# Antibody Fv against a glutamate synthase domain protein

The starting design is an antibody Fv whose heavy chain (HC) and light chain (LC) both sit against a helical stretch at the target's C-terminus, with the HC also reaching nearby loops and a strand. The target is the glutamate synthase alpha subunit C-terminal domain-containing protein of Candidatus Bathyarchaeota archaeon, or possibly one domain of it.

Starting design: VH: QVQLTESGPGLVAPSQSLSITCTVSGFSLNLYPLHWVRQPPGKGLEWLVVILKKDKALYNSALKSRLSISKDNSKSQVFLKMNSLQTDDTAMYYCARGENMEYWGQGTTLTVSS VL: DIELTQSPATLSVTPGDSVSLSCRASQSVGNYLHWYQQKSHESPRLLIKYGKKLASGIPSRFSGSGSGTDFTLSINSVETEDFGMYFCQQDLGVTYTFGGGTKLEIK

Target: MQKNAGNRLGASMTGGKIIVSGVVDELMPTFTVDAMKKKTKVDDTFKAEGPFYVFLGDLAENGNGKLFISKANNPQLTKYDKFL

Here is the predicted structure of the unmutated complex.
């Protein structure tokens, strides 16, 4: 889980999970919105509270990794609501 | 280099259906949304539809009942279909790539006339 | 749908003038407002994204400002290649919409 992310979040990602609770500067075009989640598992005993936008990628790598990005801290992502 | 090229029938009679094609090169249709936008002669731009990376589509609400979009990744083509054409559907039709429509084709003219 | 109203409809200027073009949204679009240029007999070209970010290859004499409902495209010292149509476009709403355009023409 990381607070903030720059402009290459998830680059070359093929799988796994990245949780960003802070601000994302720019989402790579090779990620696509997948879902909205209220919380996500960090480990066996802890779930991070959302809501989170979930993005799938890196699609350029045929990846199935997931980016969980805080909705509250990234209001610029509201435009993706129409695709959910 | 990124290229988009529109092709279509040019002239169609009223009440008929339209099919126009956007042929792309220099990128994969799986990685970028593709839009259709039209412009009647001497008028502004009207957004029609987008097909997304995972094949979901969003349509102009006023035209949704008459429009459909599909793509063929193996041919690098996106297809726009429009039913029940009328003379006010006469326009230049563009395809454009990307979330912010960064790349545009040259357009193809459709004239709907008796 | 979110309506975008551009003003003025036509703006006549001499090269070297500085100008501002207005786009107003019928409801807040946050910063989801983008600007396009269309010269005579050409396809549209992206100028500004997210209210203020220059697109690749766009000269620095172009700038954008505003958020919410009121947006401005500014051209500092208009050049002869800048004449043409300018459209704003929003992508926050359920559908995408364009404004009606502003024609920038030589005085």
């Amino acid at each position: 889980m990381q607070k903030n992310a720059g402009n290459r979040l998830g680059a070359s990602m093929t799988g796994g999970k990245i949780i960003v609770s802070g601000v994302v500067d720019e989402l790579m075009p090779t990620f696509t919105v997948d879902a909205m989640k209220k919380k996500t598992k960090v480990d066996d005993t802890f779930k991070a509270e959302g809501p989170f936008y979930v993005f799938l990628g890196d699609l350029a790598e045929n990846g199935n990794g997931k980016l969980f990005i805080s909705k509250a801290n990234n209001p610029q992502l509201t435009k993706y609501d129409k695709f959910l | 280099q990124v290229q988009l090229t529109e092709s279509g029938p040019g002239l169609v009679a009223p009440s008929q259906s339209l099919s126009i094609t956007c042929t792309v090169s220099g990128f994969s249709l799986n990685l970028y949304p593709l839009h259709w936008v039209r412009q009647p002669p001497g008028k502004g731009l009207e957004w029609l539809v987008v097909i997304l990376k995972k094949d979901k589509a969003l349509y102009n609400s006023a035209l949704k009942s008459r429009l459909s979009i599909s793509k063929d990744n193996s041919k690098s083509q996106v297809f726009l279909k429009m039913n029940s054409l009328q003379t006010d559907d006469t326009a230049m039709y563009y395809c454009a790539r990307g979330e912010n429509m960064e790349y545009w084709g040259q357009g193809t003219t459709l004239t709907v006339s008796s | 749908d979110i309506e975008l109203t551009q003003s003025p409809a036509t703006l006549s200027v001499t090269p070297g003038d500085s100008v501002s073009l207005s786009c107003r949204a019928s409801q807040s679009v946050g910063n989801y407002l983008h600007w396009y240029q269309q010269k005579s007999h050409e396809s549209p070209r992206l100028l500004i994204k997210y209210g203020k970010k220059l697109a690749s290859g766009i000269p620095s004499r172009f700038s954008g400002s505003g958020s919410g409902t009121d947006f401005t495209l500014s051209i500092n010292s208009v050049e002869t290649e800048d004449f043409g149509m300018y459209f704003c476009q929003q992508d926050l709403g359920v559908t995408y919409t364009f404004g009606g355009g502003t024609k920038l023409e030589i005085k």

All structures and binding changes here are computational predictions, unconfirmed by experiment. Numbering is sequential along each chain, with no antibody scheme applied.

Target K79 forms salt bridges with HC E99 and LC D91, while target K82 and F83 lie against LC CDR3 and HC CDR2. Further along, HC L31 rests on target L59 and A60. Each mutant is built on the template, meaning the best design so far.

Mutant 1. With LC G93P, the complex is predicted to bind less tightly than the template. The backbone of this CDR3 glycine hydrogen-bonds to target K82. The mutant cannot be placed reliably, so its contacts are unknown, but proline restricts backbone angles and may distort the loop. Glycine stays.

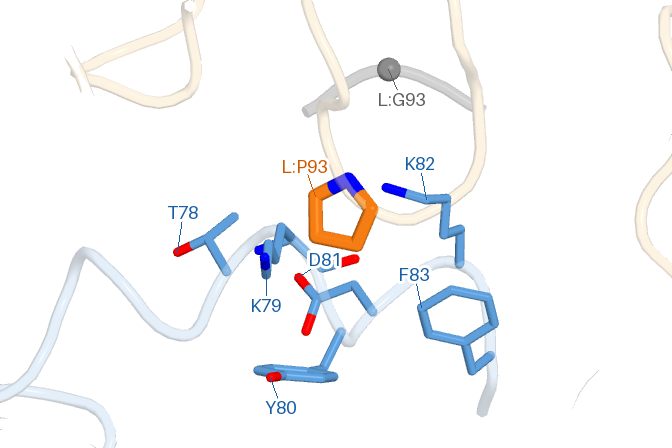
LC G93P overlaid on the template's pose near target T78 to F83, with the old side chain gray, the new one orange and target residues blue. The close-ups each come from a single predicted structure, whose polar contacts are dashed; some don't hold up in repeat predictions, and the text doesn't count them.

Mutant 2. For the binder carrying HC K54R, predicted association is about on par with the template. Both side chains lie against target T32 from CDR2. Arginine adds a salt bridge to target D34, and contacts appear elsewhere with target P29, T32 and T78. These additions bring no clear benefit, and the template is unchanged.

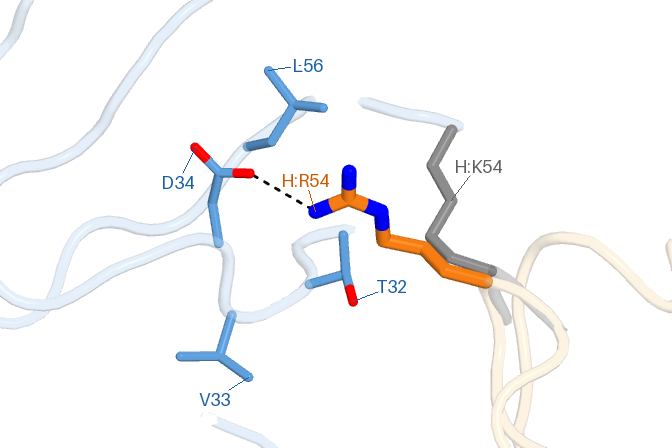
HC K54R with target T32, V33, D34 and L56.

Mutant 3. Given HC K56L, the binder is expected to bind less strongly. This CDR2 lysine hydrogen-bonds to the backbone of target F83. A leucine side chain cannot donate such a bond, which may explain the loss, although the mutant's pose is uncertain. Lysine is retained.

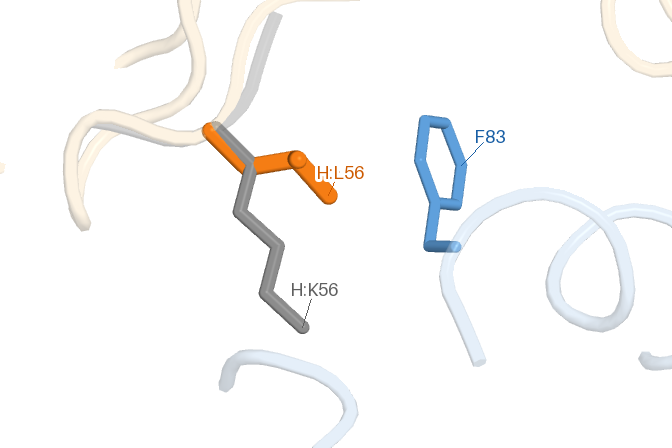
HC K56L overlaid on the template's pose beside target F83.

Mutant 4. The LC Y32L complex is predicted to bind more tightly than the template. In CDR1, tyrosine hydrogen-bonds to the backbone of target P75, Q76 and L77 and leans on Q76 and K79. Leucine keeps only the packing, which suggests that nonpolar contact is enough here. Elsewhere, LC K49 gains a salt bridge to target E26, HC Y32 meets target P29 and HC K53 meets target T32, while LC G93 loses its bond to target K82. This mutant becomes the template.

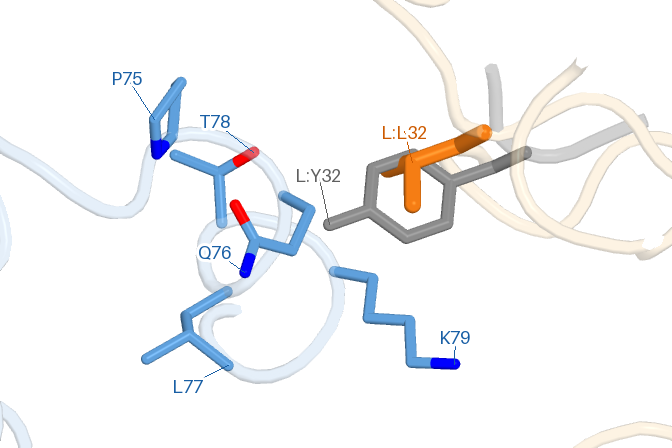
LC Y32L with target P75 to K79.

Mutant 5. For the binder carrying HC L31N and HC K53P, computed association is strongly disfavored relative to the template. HC L31, in CDR1, covers target L59 and A60, and HC K53, in CDR2, hydrogen-bonds to the backbone of target P29 and F31. Asparagine is more polar than leucine, and proline lacks lysine's amine. With no dependable pose and both changed together, neither can be singled out. The pair is dropped.

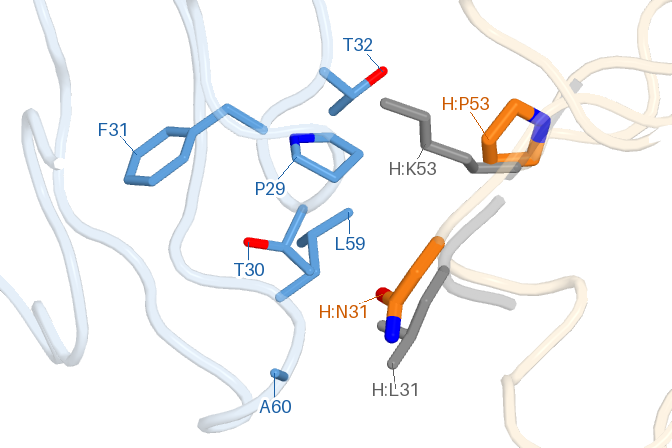
HC L31N and K53P overlaid on the template's pose near target P29 to T32, L59 and A60.

Mutant 6. With HC K53R, HC N100D, LC V94I and LC Y96R, the binder is expected to bind far less strongly. In the template, HC K53 bonds to the target backbone, HC N100 grazes target K79, LC V94 grazes target K82, and LC Y96 packs against that same lysine. An arginine beside target K82 could be repelled, but no reliable structure emerges and the individual effects cannot be separated. None is carried forward.

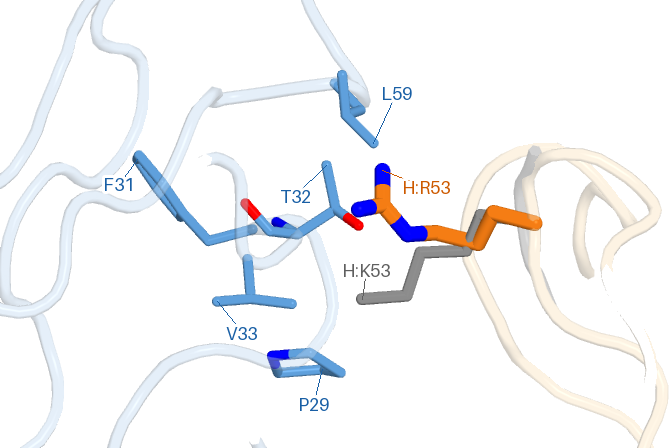
HC K53R overlaid on the template's pose near target P29, F31, T32 and L59.

Mutant 7. With HC P33L and HC K54R, the modelled complex binds more tightly than the template. HC position 33, in CDR1, has no stable target contact before or after. HC K54 only brushes target T32 and L56, arginine makes no lasting contact, and HC K53 stops packing against target T32. The contacts do not explain the gain. HC K54R alone is neutral in mutant 2, which hints at a role for HC P33L, but that template differs. Both mutations are kept.

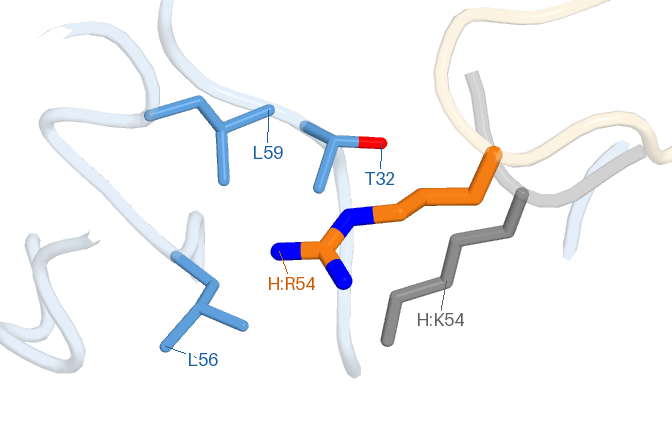
HC K54R with target T32, L56 and L59.

Mutant 8. For the binder carrying HC L52F, predicted association is strongly disfavored. The CDR2 leucine sits against target F83, and the mutant has no trustworthy pose to compare. Since both residues are hydrophobic, the likely problem is the size or shape of the ring. Leucine stays.

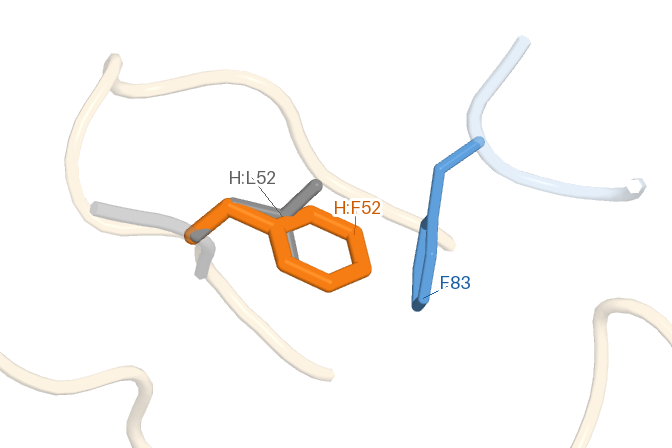
HC L52F overlaid on the template's pose beside target F83.

Mutant 9. Given LC G30Y, the binder is expected to bind more strongly. Glycine makes no sustained contact from this CDR1 position, whereas tyrosine lies against target P75 and Q76, plausibly covering unused helix surface. HC L33 also reaches target F83, and HC K56 bonds to the backbone of target L84. LC Y50 trades its hydrogen bond to target K79 for packing against target E26, and HC L31 loses contact with target T30. The mutation joins the template.

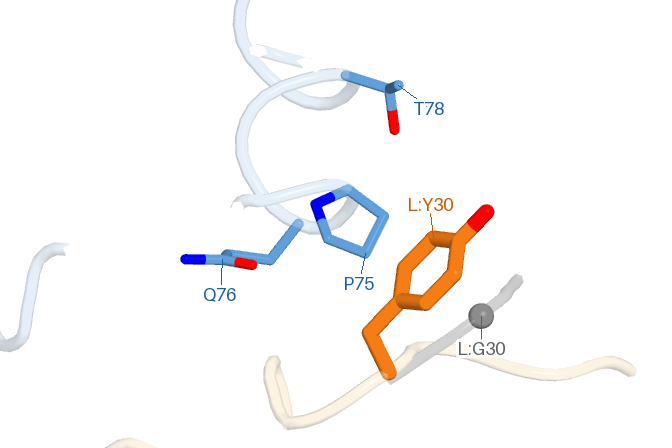
LC G30Y with target P75, Q76 and T78.

Mutant 10. The LC L32M complex is predicted to bind less tightly than the template. Methionine touches target Q76 and K79 just as leucine does, though HC L33 loses contact with target F83. The local contacts do not distinguish them, but compact, branched leucine may fit better than either flexible methionine or the original bulky tyrosine. Leucine is retained.

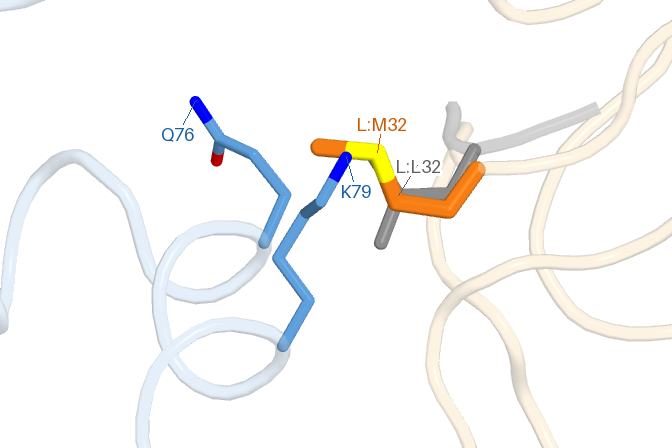
LC L32M with target Q76 and K79.

Mutant 11. For the binder carrying HC L33F, computed association is roughly level with the template. Either side chain rests on target F83, and the mutant loses a backbone hydrogen bond from LC G93 to target K82, a contact that comes and goes between designs. This position seems to have room for a ring without profiting from it. The template stands.

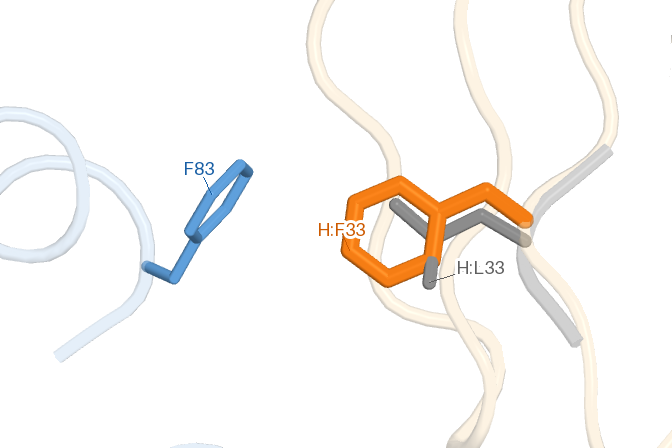
HC L33F with target F83.

Mutant 12. With HC L58W, the binder is expected to bind less strongly. Tryptophan keeps this CDR2 position's packing against target K82 and F83. However, HC L33 parts from target F83, and hydrogen bonds are lost between HC K56 and target L84 and between the LC D91 backbone and target K82. The larger side chain may shift its surroundings in this template, which stays as it is.

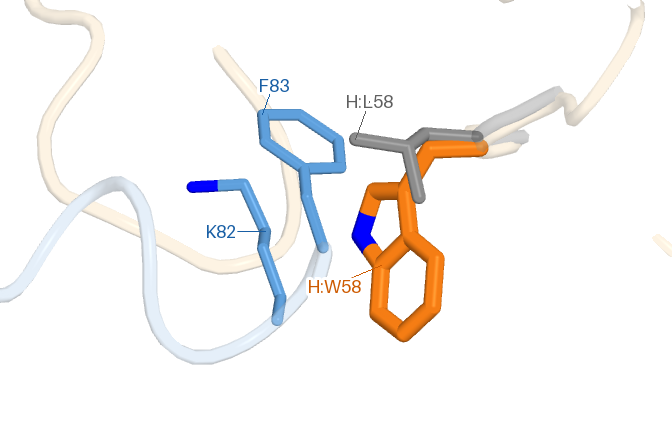
HC L58W with target K82 and F83.

Mutant 13. With HC L31S, HC K53P, HC L58W and LC L92S, the complex is predicted to bind more tightly than the template. HC S31 gives up target A60 but still touches target L59 and now hydrogen-bonds to its backbone. HC P53 exchanges lysine's hydrogen bonds for packing against target T32 and L59, and HC W58 still covers target K82 and F83. LC S92 only skims target K79, losing leucine's packing there and the backbone bond to target K82. HC Y32, V50 and R54 gain contact with target T30, F83 and L56, respectively. The contacts lost in mutant 12 are lost here too. HC K53P and L58W each appear in an earlier, poorer mutant, so context may matter, and no single mutation can take the credit. All four enter the template.

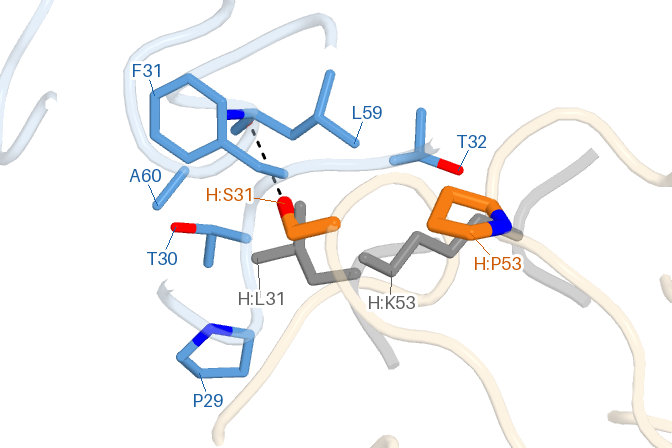
HC L31S and K53P with target P29 to T32, L59 and A60.

Mutant 14. For the binder carrying HC L34M, predicted association is about on par with the template. Neither residue makes steady contact with the target from this CDR1 position, and one hydrophobic side chain probably just stands in for the other. The mutation is not adopted.

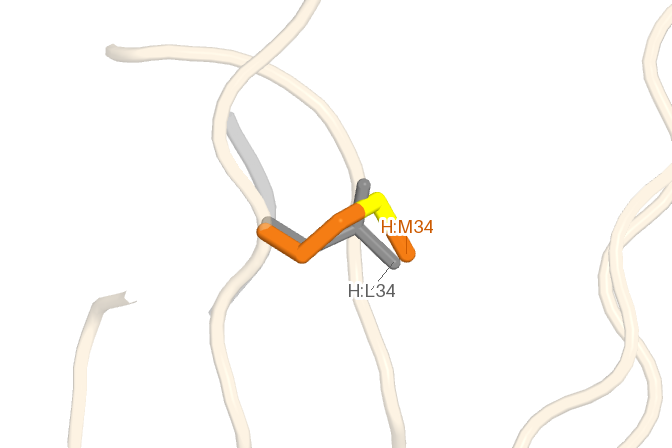
HC L34M, with no target residue near enough to draw.

Mutant 15. Given HC E99M, the binder is expected to bind far less strongly. The CDR3 glutamate forms a salt bridge with target K79 and both hydrogen-bonds to and packs against target Y80. Methionine touches both residues but offers only packing, which suggests that the carboxylate is what matters. LC Y30 also loses target Q76 and LC Y50 loses target E26. New hydrogen bonds from LC Y50 to target K79 and from LC K53 to the target D25 backbone do not compensate. Glutamate stays.

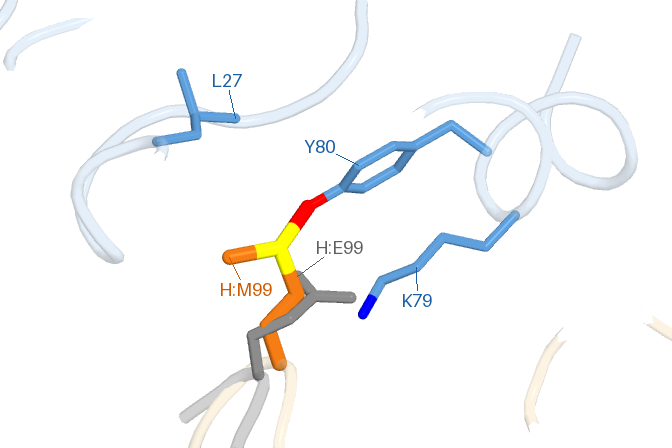
HC E99M with target L27, K79 and Y80.

The best design is mutant 13, predicted to bind far more tightly than the start, with a confidently modelled interface. It carries HC L31S, P33L, K53P, K54R and L58W, together with LC G30Y, Y32L and L92S.

Final design: VH: QVQLTESGPGLVAPSQSLSITCTVSGFSLNSYLLHWVRQPPGKGLEWLVVILPRDKAWYNSALKSRLSISKDNSKSQVFLKMNSLQTDDTAMYYCARGENMEYWGQGTTLTVSS VL: DIELTQSPATLSVTPGDSVSLSCRASQSVYNLLHWYQQKSHESPRLLIKYGKKLASGIPSRFSGSGSGTDFTLSINSVETEDFGMYFCQQDSGVTYTFGGGTKLEIK

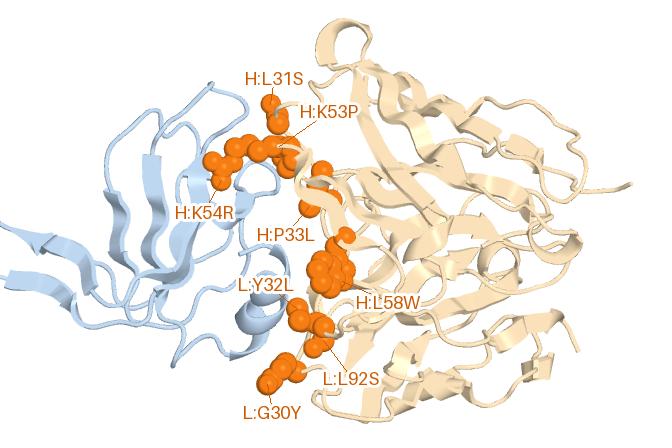
The whole final complex, with the target pale blue, the binder pale orange and side chains that differ from the start as orange spheres.

The predictions favor a binder that meets the target's helical stretch with both charge and close packing. Acidic HC E99 and LC D91 pair with target K79, and the glutamate also bonds to target Y80. Target F83 is surrounded by HC V50, L52, K56 and W58, while LC Y96 lies against target K82. Around target P75 and Q76, the preferred residues are tyrosine at LC 30 and leucine at LC 32.

Beyond the helix, the favored design answers acidic residues with basic ones: LC K49 and K53 at the target D25 and E26 patch, and HC R54 at target D34 in the final model. Compact HC S31 and P53 sit against target L59, though they are supported only as part of a combination.

The predictions argue most strongly against removing the HC E99 carboxylate or enlarging HC L52 to phenylalanine. They also disfavor leucine at HC 56, proline at LC 93, methionine at LC 32, and tryptophan at HC 58 when introduced alone.